# Designing a minibinder for a MarR family regulator

The target is a MarR family winged helix-turn-helix transcriptional regulator from Novosphingobium.

Target sequence: MHQRLCVCTTMRRATRALTRAYDEALAPFGITVQQFAILRDIQRAGTIPLPRLAEGLVMDRTSLYRALPPLEREGLLVLESPSPRSRTATLTPAGQQRVQDANPAWEALQTRILGAMQPGEWDQMQSSADRLATQLSSGTL

Starting binder: SEIERRFASMVSMYVEMMQGPPSDDAIKILMDLLRELLEAIEKEQKKLSSSGGDSDDQRARDRRYDRMISNIRNMIAALKAKLERQKAKNQ

Folding the sequences together gives this model.
């Protein structure tokens, strides 16, 4: 077994470096990349049930439920319970503005990261990662 | 507007600076450009406020400029911190 080929460590290192880079790009706008992703997905949906939001973000529900209250306290979103078993999130005008203000920084970094790769390299990496995730989830390795 | 076009350009340059090891001079130049834009926005706010009336449009523009000023100050602070870290590494 090659010691240099720890799959989990390799992915974690890349993920941590990406998170740090996006957080730095977004810091002038007062949000992290996780917060930006949460707000953007709510903006796209309008009003969204929390389980569906967690699914779209690929976040476990506990992590999402912990991340939402600070955003509500800052006045960027509203959490409502239209029924006893259903909680939803909707952006406020301030939350919509935060996404709009931060989006150019997010796009600028996205463009630089993709531009630093060889042609087709990101597409191949994405396909391989998606295939691996699917095989592990379905038990078909 | 020219102010908004300059702001978008500064955001793009900020993202570039934070991702590479730019020269100390490149960081200082961007900080100076940000300070110049900050002064231009503040001057425009002052000019508009002295033109009379306090309409809803003027208040919305003032809020937009206030957000840009805040964002610019945050970018300057981050660049200053990056410059200080680079100087410490080179000593």
């Amino acid at each position: 077994m090659h010691q240099r080929l720890c799959v989990c460590t390799t992915m974690r290192r890349a993920t941590r470096a990406l998170t740090r880079a996006y957080d730095e790009a977004l810091a002038p706008f007062g949000i992290t990349v996780q917060q930006f992703a949460i707000l953007r997905d709510i903006q796209r949906a309008g009003t969204i049930p929390l389980p569906r939001l967690a699914e779209g973000l690929v976040m476990d529900r506990t992590s999402l439920y912990r991340a939402l209250p600070p955003l509500e306290r800052e006045g960027l979103l509203v959490l409502e319970s239209p029924s006893p078993r259903s909680r939803t999130a909707t952006l406020t005008p301030a939350g919509q503005q935060r996404v709009q203000d931060a989006n150019p920084a997010w796009e600028a970094l996205q463009t630089r990261i993709l531009g630093a790769m060889q042609p087709g390299e990101w597409d191949q990496m994405q396909s391989s990662a998606d295939r691996l995730a699917t095989q592990l989830s379905s038990g078909t390795l | 507007s020219e102010i908004e076009r300059r702001f978008a350009s500064m955001v793009s340059m900020y993202v570039e600076m934070m991702q590479g090891p730019p020269s100390d001079d490149a960081i200082k130049i961007l900080m100076d450009l940000l300070r110049e834009l900050l002064e231009a926005i503040e001057k425009e706010q002052k000019k508009l406020s002295s033109s009379g009336g306090d309409s809803d449009d003027q208040r919305a523009r003032d809020r937009r400029y206030d957000r840009m000023i805040s964002n610019i100050r945050n970018m300057i602070a981050a660049l200053k911190a990056k410059l200080e870290r680079q100087k410490a590494k080179n000593q």

All structures and outcomes here are computed rather than measured, so real binding may differ.

## Design 1

Problem: Binder Y14 touches target A25 and P28 and hydrogen-bonds to the backbone of target E24. How does Y14F alter predicted binding?

Solution: It erodes it, so the starting design remains the running best. F14 keeps only the P28 contact, suggesting that the tyrosine hydroxyl helps anchor the ring.

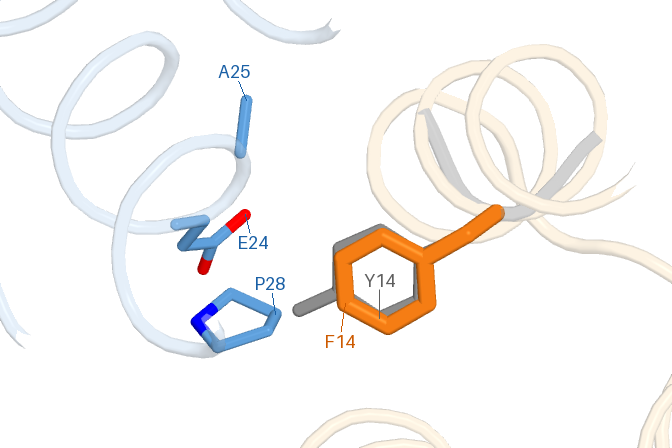
Y14F beside target E24, A25 and P28, with the old side chain gray, the new one orange and target residues blue. Here and below, any dashes link polar atoms that lie close in one sampled model; some don't hold up in repeat predictions, and the text doesn't count them.

## Design 2

Problem: V11, on the binder's first helix, meets target F29 and A105; N71, on its third, also meets F29. Is V11I with N71Q a stronger or weaker candidate?

Solution: Far weaker, the prediction suggests. The binder cannot be placed reliably. Both changes add a carbon and may crowd F29, though their effects cannot be separated.

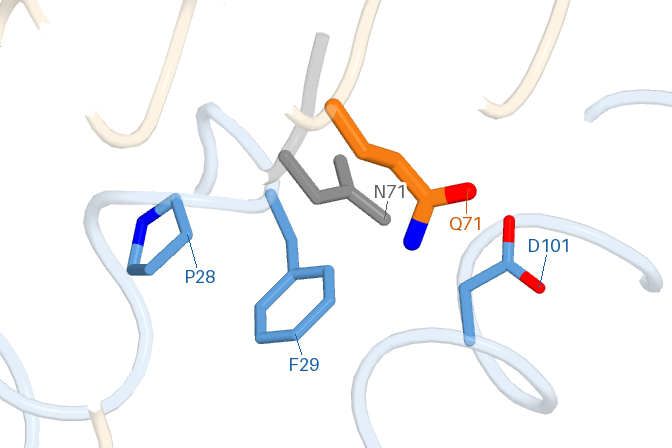
N71Q with target P28, F29 and D101.

## Design 3

Problem: Binder S12 grazes target A108, while binder N74 touches target P28 and hydrogen-bonds to its backbone. Does the binder attach better after S12V and N74R?

Solution: Yes, it is predicted to, and both changes join the running best. V12 still grazes A108, and R74 rests against P28 without the hydrogen bond. These contacts do not explain the gain.

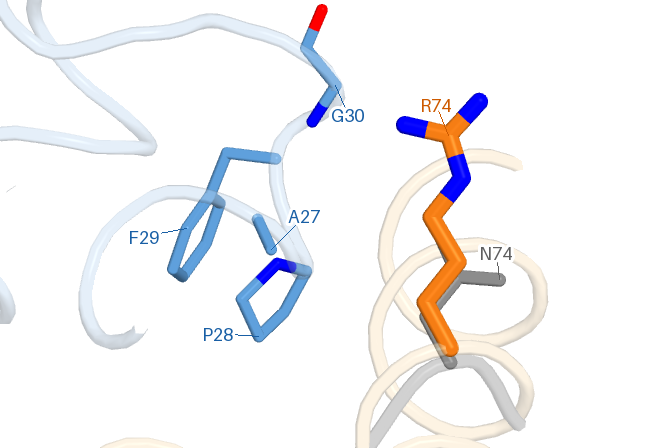
N74R with target A27, P28, F29 and G30.

## Design 4

Problem: Binder V11 sits against target F29 and A105, and binder V12 brushes target A108. Does V11F with V12Y gain or lose affinity?

Solution: It loses much of its predicted affinity, and no dependable binding position emerges. Two aromatic rings may be too bulky for a helix lying close to target alanines.

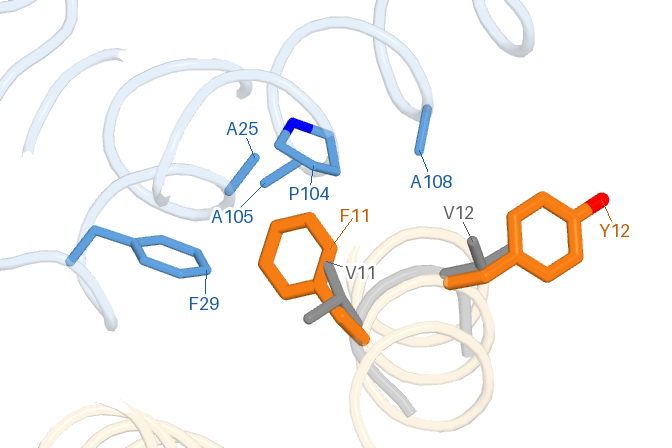
V11F and V12Y overlaid on the earlier design's pose, with target A25, F29, P104, A105 and A108.

## Design 5

Problem: A60, on the binder's third helix, has no lasting contact with the target. Which binds more strongly, A60Q or the running best?

Solution: Neither; they look equivalent in the prediction, and A60 stays. Glutamine finds no steady partner either, probably because this position lies outside the interface.

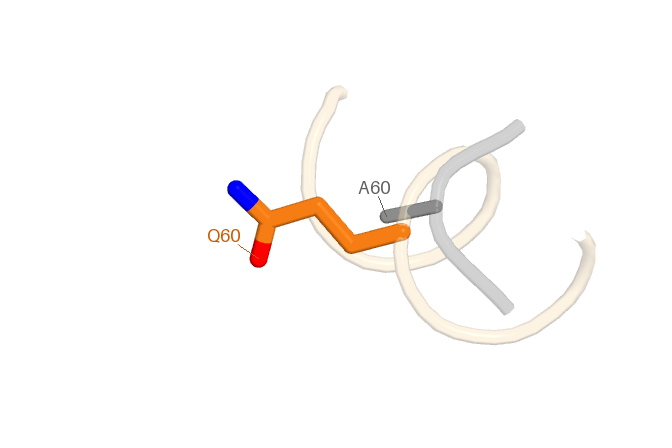
A60Q, with no target residue close enough to draw.

## Design 6

Problem: Binder V11 touches target F29 and A105; farther along the same helix, Q19 meets target A21, L109 and R112. How do V11Y and Q19V affect binding?

Solution: They sharply erode predicted binding, leaving the binder's placement uncertain. Tyrosine may overfill position 11, valine may reach too little from position 19, or both.

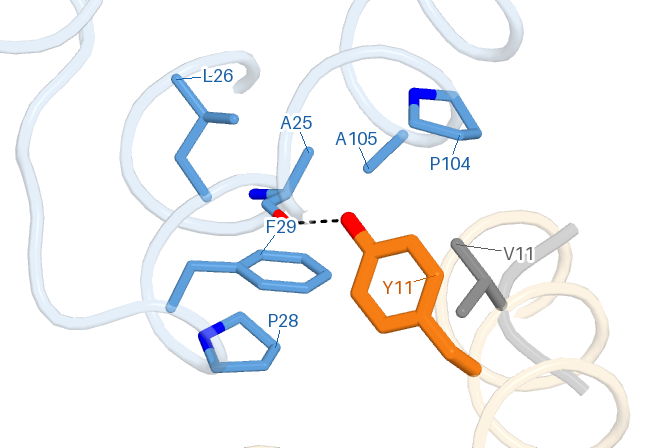
V11Y with target A25, L26, P28, F29, P104 and A105.

## Design 7

Problem: Binder V11 contacts target F29 and A105, and binder R74 contacts target P28. Binder R67 touches target Q97 and forms a salt bridge with target D101. Do V11F, R67F and R74F make a stronger or weaker candidate?

Solution: A far weaker one, as modelled, with no trustworthy arrangement of the complex. Crowding and the loss of a charge pair are both plausible causes.

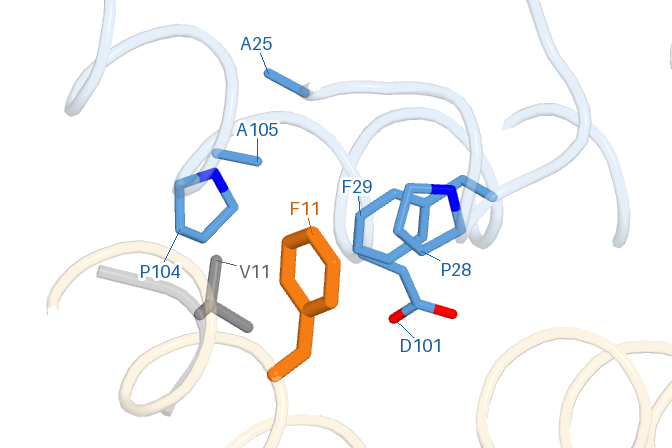
V11F with target A25, P28, F29, D101, P104 and A105.

## Design 8

Problem: F7, on the binder's first helix, lies against target F29. Does the binder attach better after F7Y?

Solution: No, it is expected to attach less well. Y7 only skims F29, perhaps because its polar hydroxyl shifts the ring away from this hydrophobic partner.

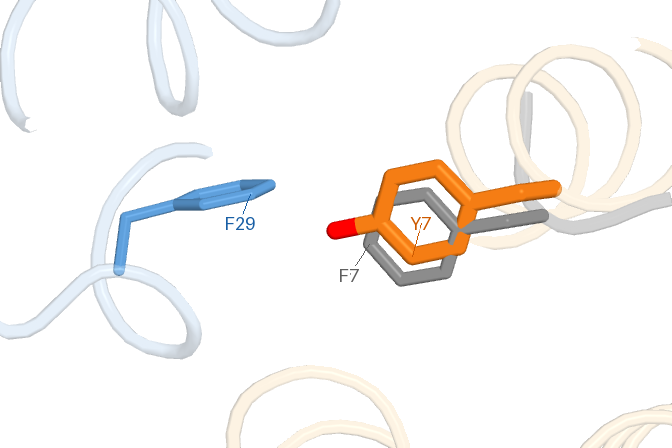
F7Y with target F29.

## Design 9

Problem: Binder R67 touches target Q97 and pairs with target D101. Does R67Y gain or lose affinity?

Solution: Predicted affinity falls steeply, and the binder has no clear placement. Neutral tyrosine cannot form a salt bridge, so this single change points to the value of positive charge near D101.

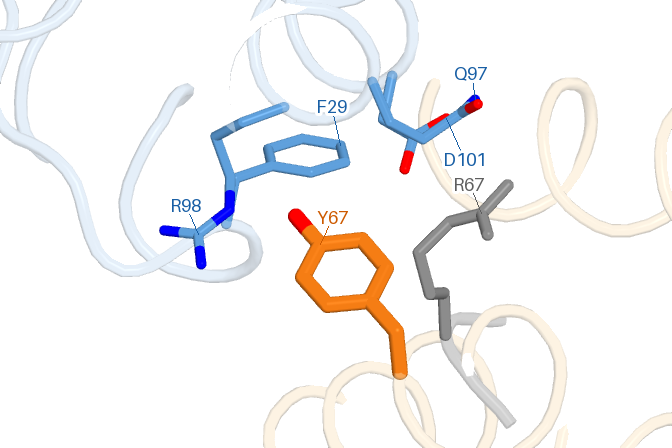
R67Y with target F29, Q97, R98 and D101.

## Design 10

Problem: E16, on the binder's first helix, lightly touches target R112. Which binds more strongly, E16V or the running best?

Solution: The running best, by prediction. V16 makes fuller contact with R112, but a nonpolar side chain is probably a poor partner for arginine's charged tip.

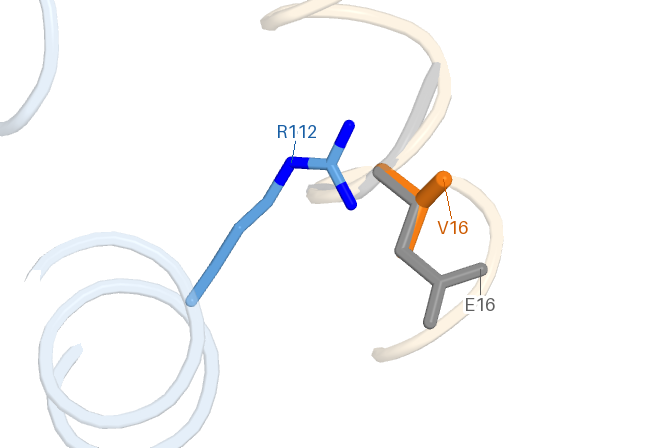
E16V with target R112.

## Design 11

Problem: V15, on the binder's first helix, nestles among target A105, A108 and L109. How does V15L alter binding?

Solution: It severely erodes modelled binding, and no reliable complex emerges. Leucine is also hydrophobic, so the likely trouble is its greater length and different branching in a snug space.

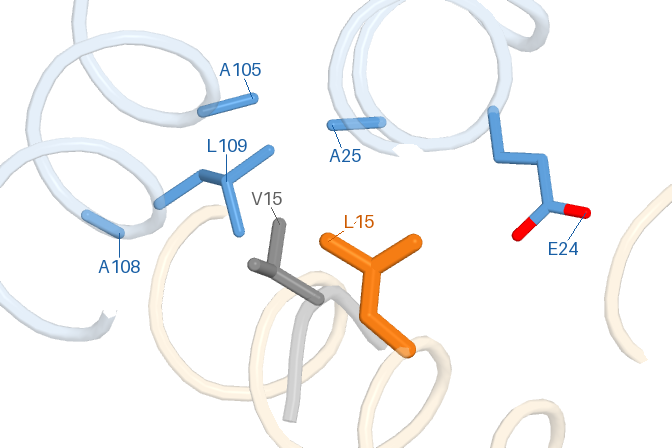
V15L with target E24, A25, A105, A108 and L109.

## Design 12

Problem: G20, in a binder loop, grazes target R112. Binder R67 engages target Q97 and D101, and binder R74 touches target P28. Do G20E, R67L and R74W make a stronger or weaker candidate?

Solution: Far weaker, as computed. E20 gains a salt bridge with R112 and W74 covers target A27 and P28, but L67 scarcely reaches Q97 and D101. The binder shifts: its Y14 loses target E24 and A25, and its Q19 loses target A21. The losses apparently outweigh the gains.

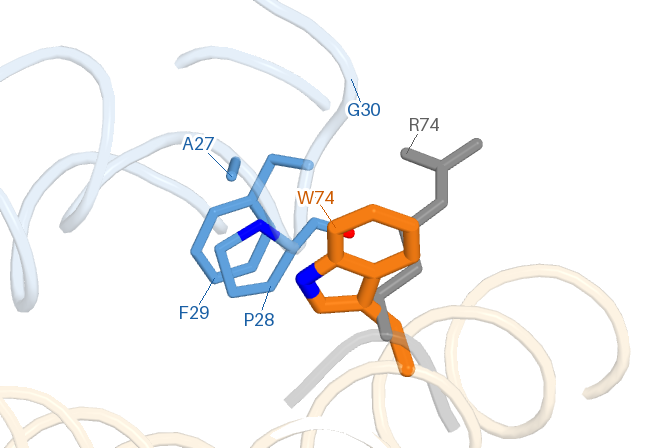
R74W with target A27, P28, F29 and G30.

## Design 13

Problem: Binder M18 brushes target E24, binder R67 engages target Q97 and D101, and binder N71 meets target F29. Does the binder attach better after M18H, R67H and N71W?

Solution: No, predicted attachment is much poorer, and its geometry is uncertain. Mostly neutral histidine is unlikely to replace arginine's charge, and tryptophan may crowd F29; no single change can be blamed.

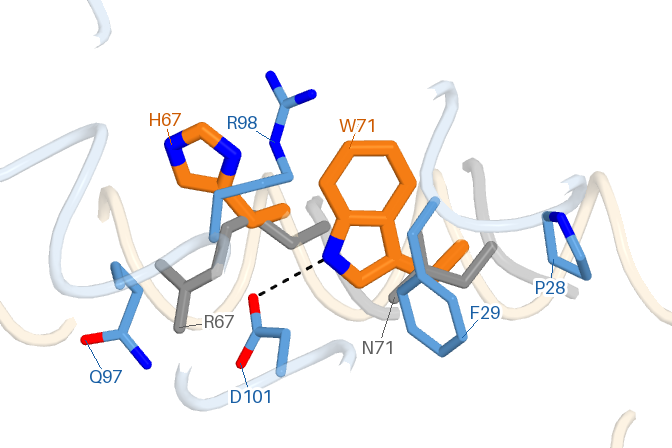
N71W and R67H with target P28, F29, Q97, R98 and D101.

## Design 14

Problem: Binder R67 lies along target Q97 and bridges to target D101. Does R67F gain or lose affinity?

Solution: It loses heavily in the prediction, which cannot settle the binder's position. Phenylalanine fares like tyrosine, consistent with a need for arginine's charge or flexible reach.

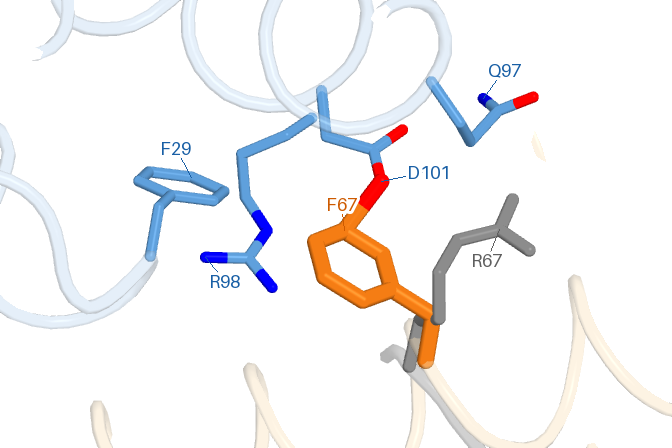
R67F with target F29, Q97, R98 and D101.

## Design 15

Problem: Binder R67 contacts target Q97 and D101, and binder N71 contacts target F29. How does R67L with N71K rank against the running best?

Solution: The running best is predicted to bind far more strongly. The variant has no convincing placement; a lysine one turn away apparently cannot replace the arginine, and may itself suit F29 poorly.

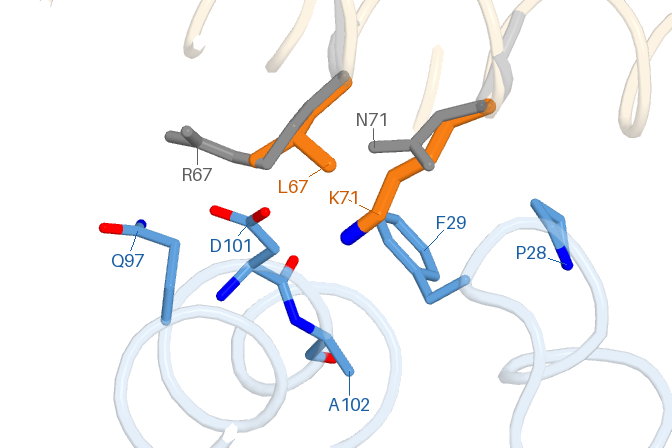
N71K and R67L overlaid on the earlier design's pose, with target P28, F29, Q97, D101 and A102.

## Design 16

Problem: Binder E16 makes only glancing contact with target R112. How does E16N alter binding?

Solution: It boosts predicted binding and joins the running best. N16 hydrogen-bonds to R112. A shorter, well-placed polar group seems more useful here than glutamate's opposite charge or valine's nonpolar contact.

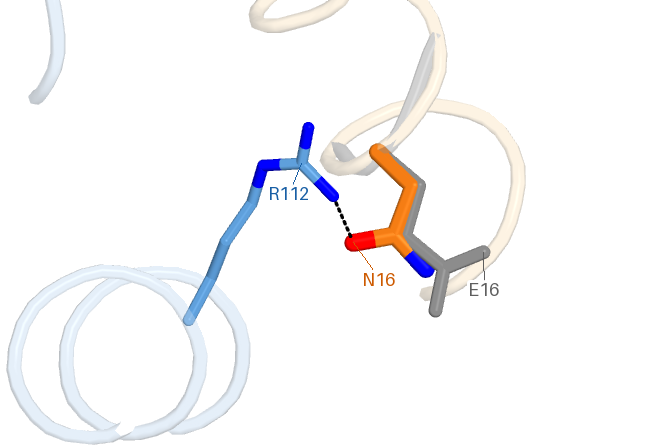
E16N with target R112.

## Design 17

Problem: Binder M18 skims target E24, and binder R74 rests against target P28. Is M18A with R74K a stronger or weaker candidate?

Solution: Weaker, the prediction suggests. A18 sits against E24 and K74 keeps the P28 contact, but binder Q19 loses a hydrogen bond to E24. That indirect loss may contribute, though either change could be responsible.

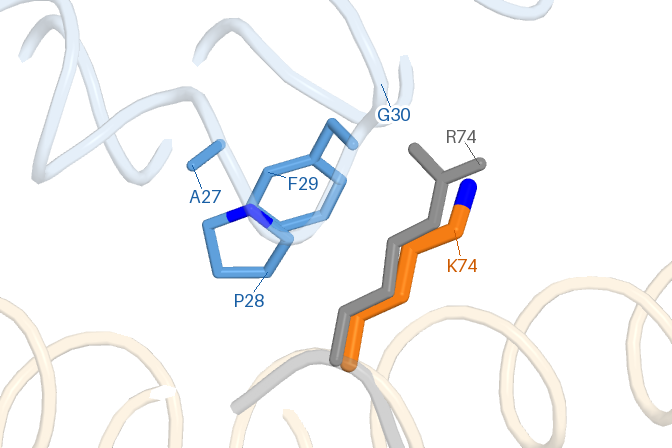
R74K with target A27, P28, F29 and G30.

## Design 18

Problem: Binder A8 has no steady target partner, and binder V11 meets target F29 and A105. Binder Q19 touches target A21, L109 and R112 and hydrogen-bonds to target E24. Does the binder attach better after A8S, V11T and Q19F?

Solution: Yes, as modelled, and all three join the running best. S8 grazes target P104, while T11 keeps valine's partners and adds P104. F19 spreads across target A21, E24, A25, L109 and R112, its backbone hydrogen-bonding to R112.

Elsewhere, binder F7 gains target D101 and binder R64 gains target Q97. Binder R67 loses Q97, binder Y14 loses E24 and A25, and binder E4 approaches the like-charged D101. Broad ring contact and threonine's valine-like size may explain the net gain, but neither is tested alone.

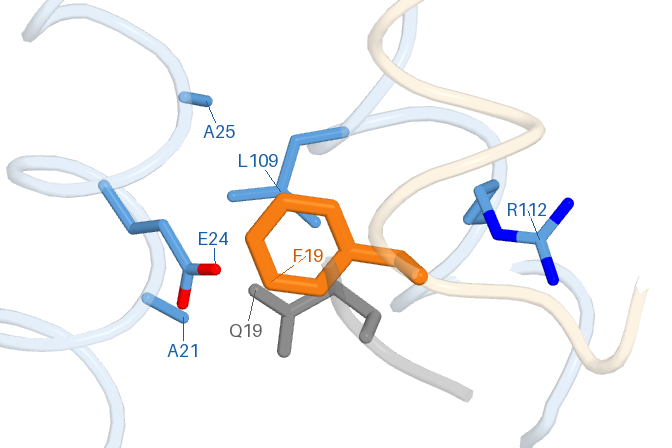
Q19F with target A21, E24, A25, L109 and R112.

## Design 19

Problem: Binder I3 and A60 have no steady target contacts, while binder R64 touches target Q97 and forms a salt bridge with target D101. Does combining I3L, A60Q and R64D gain or lose affinity?

Solution: It loses a great deal of predicted affinity. None of the new residues holds a target contact, although binder R67 regains Q97 and its salt bridge with D101. Since A60Q alone makes little difference earlier, the likeliest cause is the charge reversal near D101.

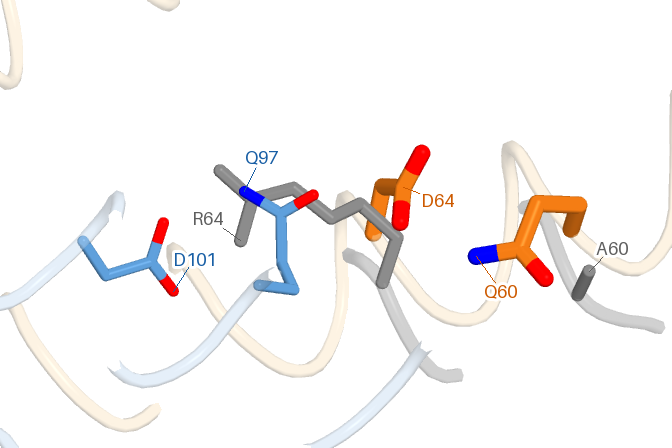
R64D and A60Q with target Q97 and D101.

## The overall best design

Design 18 is the overall best, carrying A8S, V11T, S12V, E16N, Q19F and N74R. It is predicted to bind far better than the start, with a confidently modelled interface.

Final binder: SEIERRFSSMTVMYVNMMFGPPSDDAIKILMDLLRELLEAIEKEQKKLSSSGGDSDDQRARDRRYDRMISNIRRMIAALKAKLERQKAKNQ

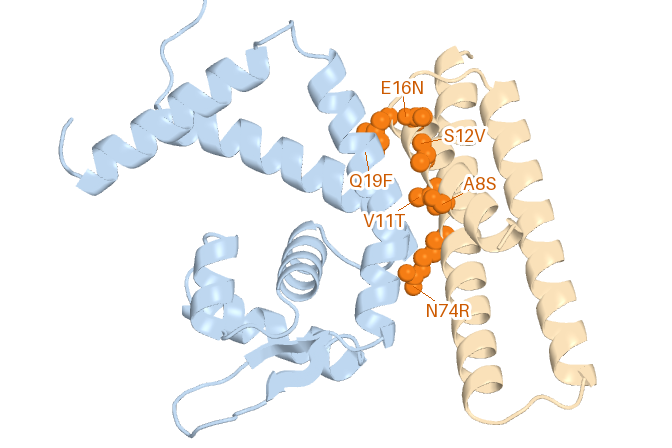
The whole final complex, with the target pale blue, the binder pale orange and side chains that differ from the start as orange spheres.

## What this target wants from a binder

The predictions favor a first helix fitted closely to the target's hydrophobic surface around F29, A105, A108 and L109. On the binder, that means phenylalanine at 7 and compact, branched side chains at 11 (threonine or valine) and 15 (valine). Extra bulk is best avoided: V15L fares far worse, as does every design enlarging position 11, though always alongside other changes.

Binder position 19 has room for an aromatic ring over target A21, A25 and L109, while position 16 favors asparagine's hydrogen bond to target R112. Binder Y14, N71, R74 and M75 cover target P28 and F29. Tyrosine is preferred to phenylalanine at 14 in the starting design, although its hydrogen bond is absent from the final one.

On the third helix, the predictions favor an arginine within reach of target Q97 and D101, a role held by binder R67 at first and by R64 in the final design. Every design replacing either fares far worse, which argues for keeping both and avoiding aromatic, nonpolar or acidic substitutes.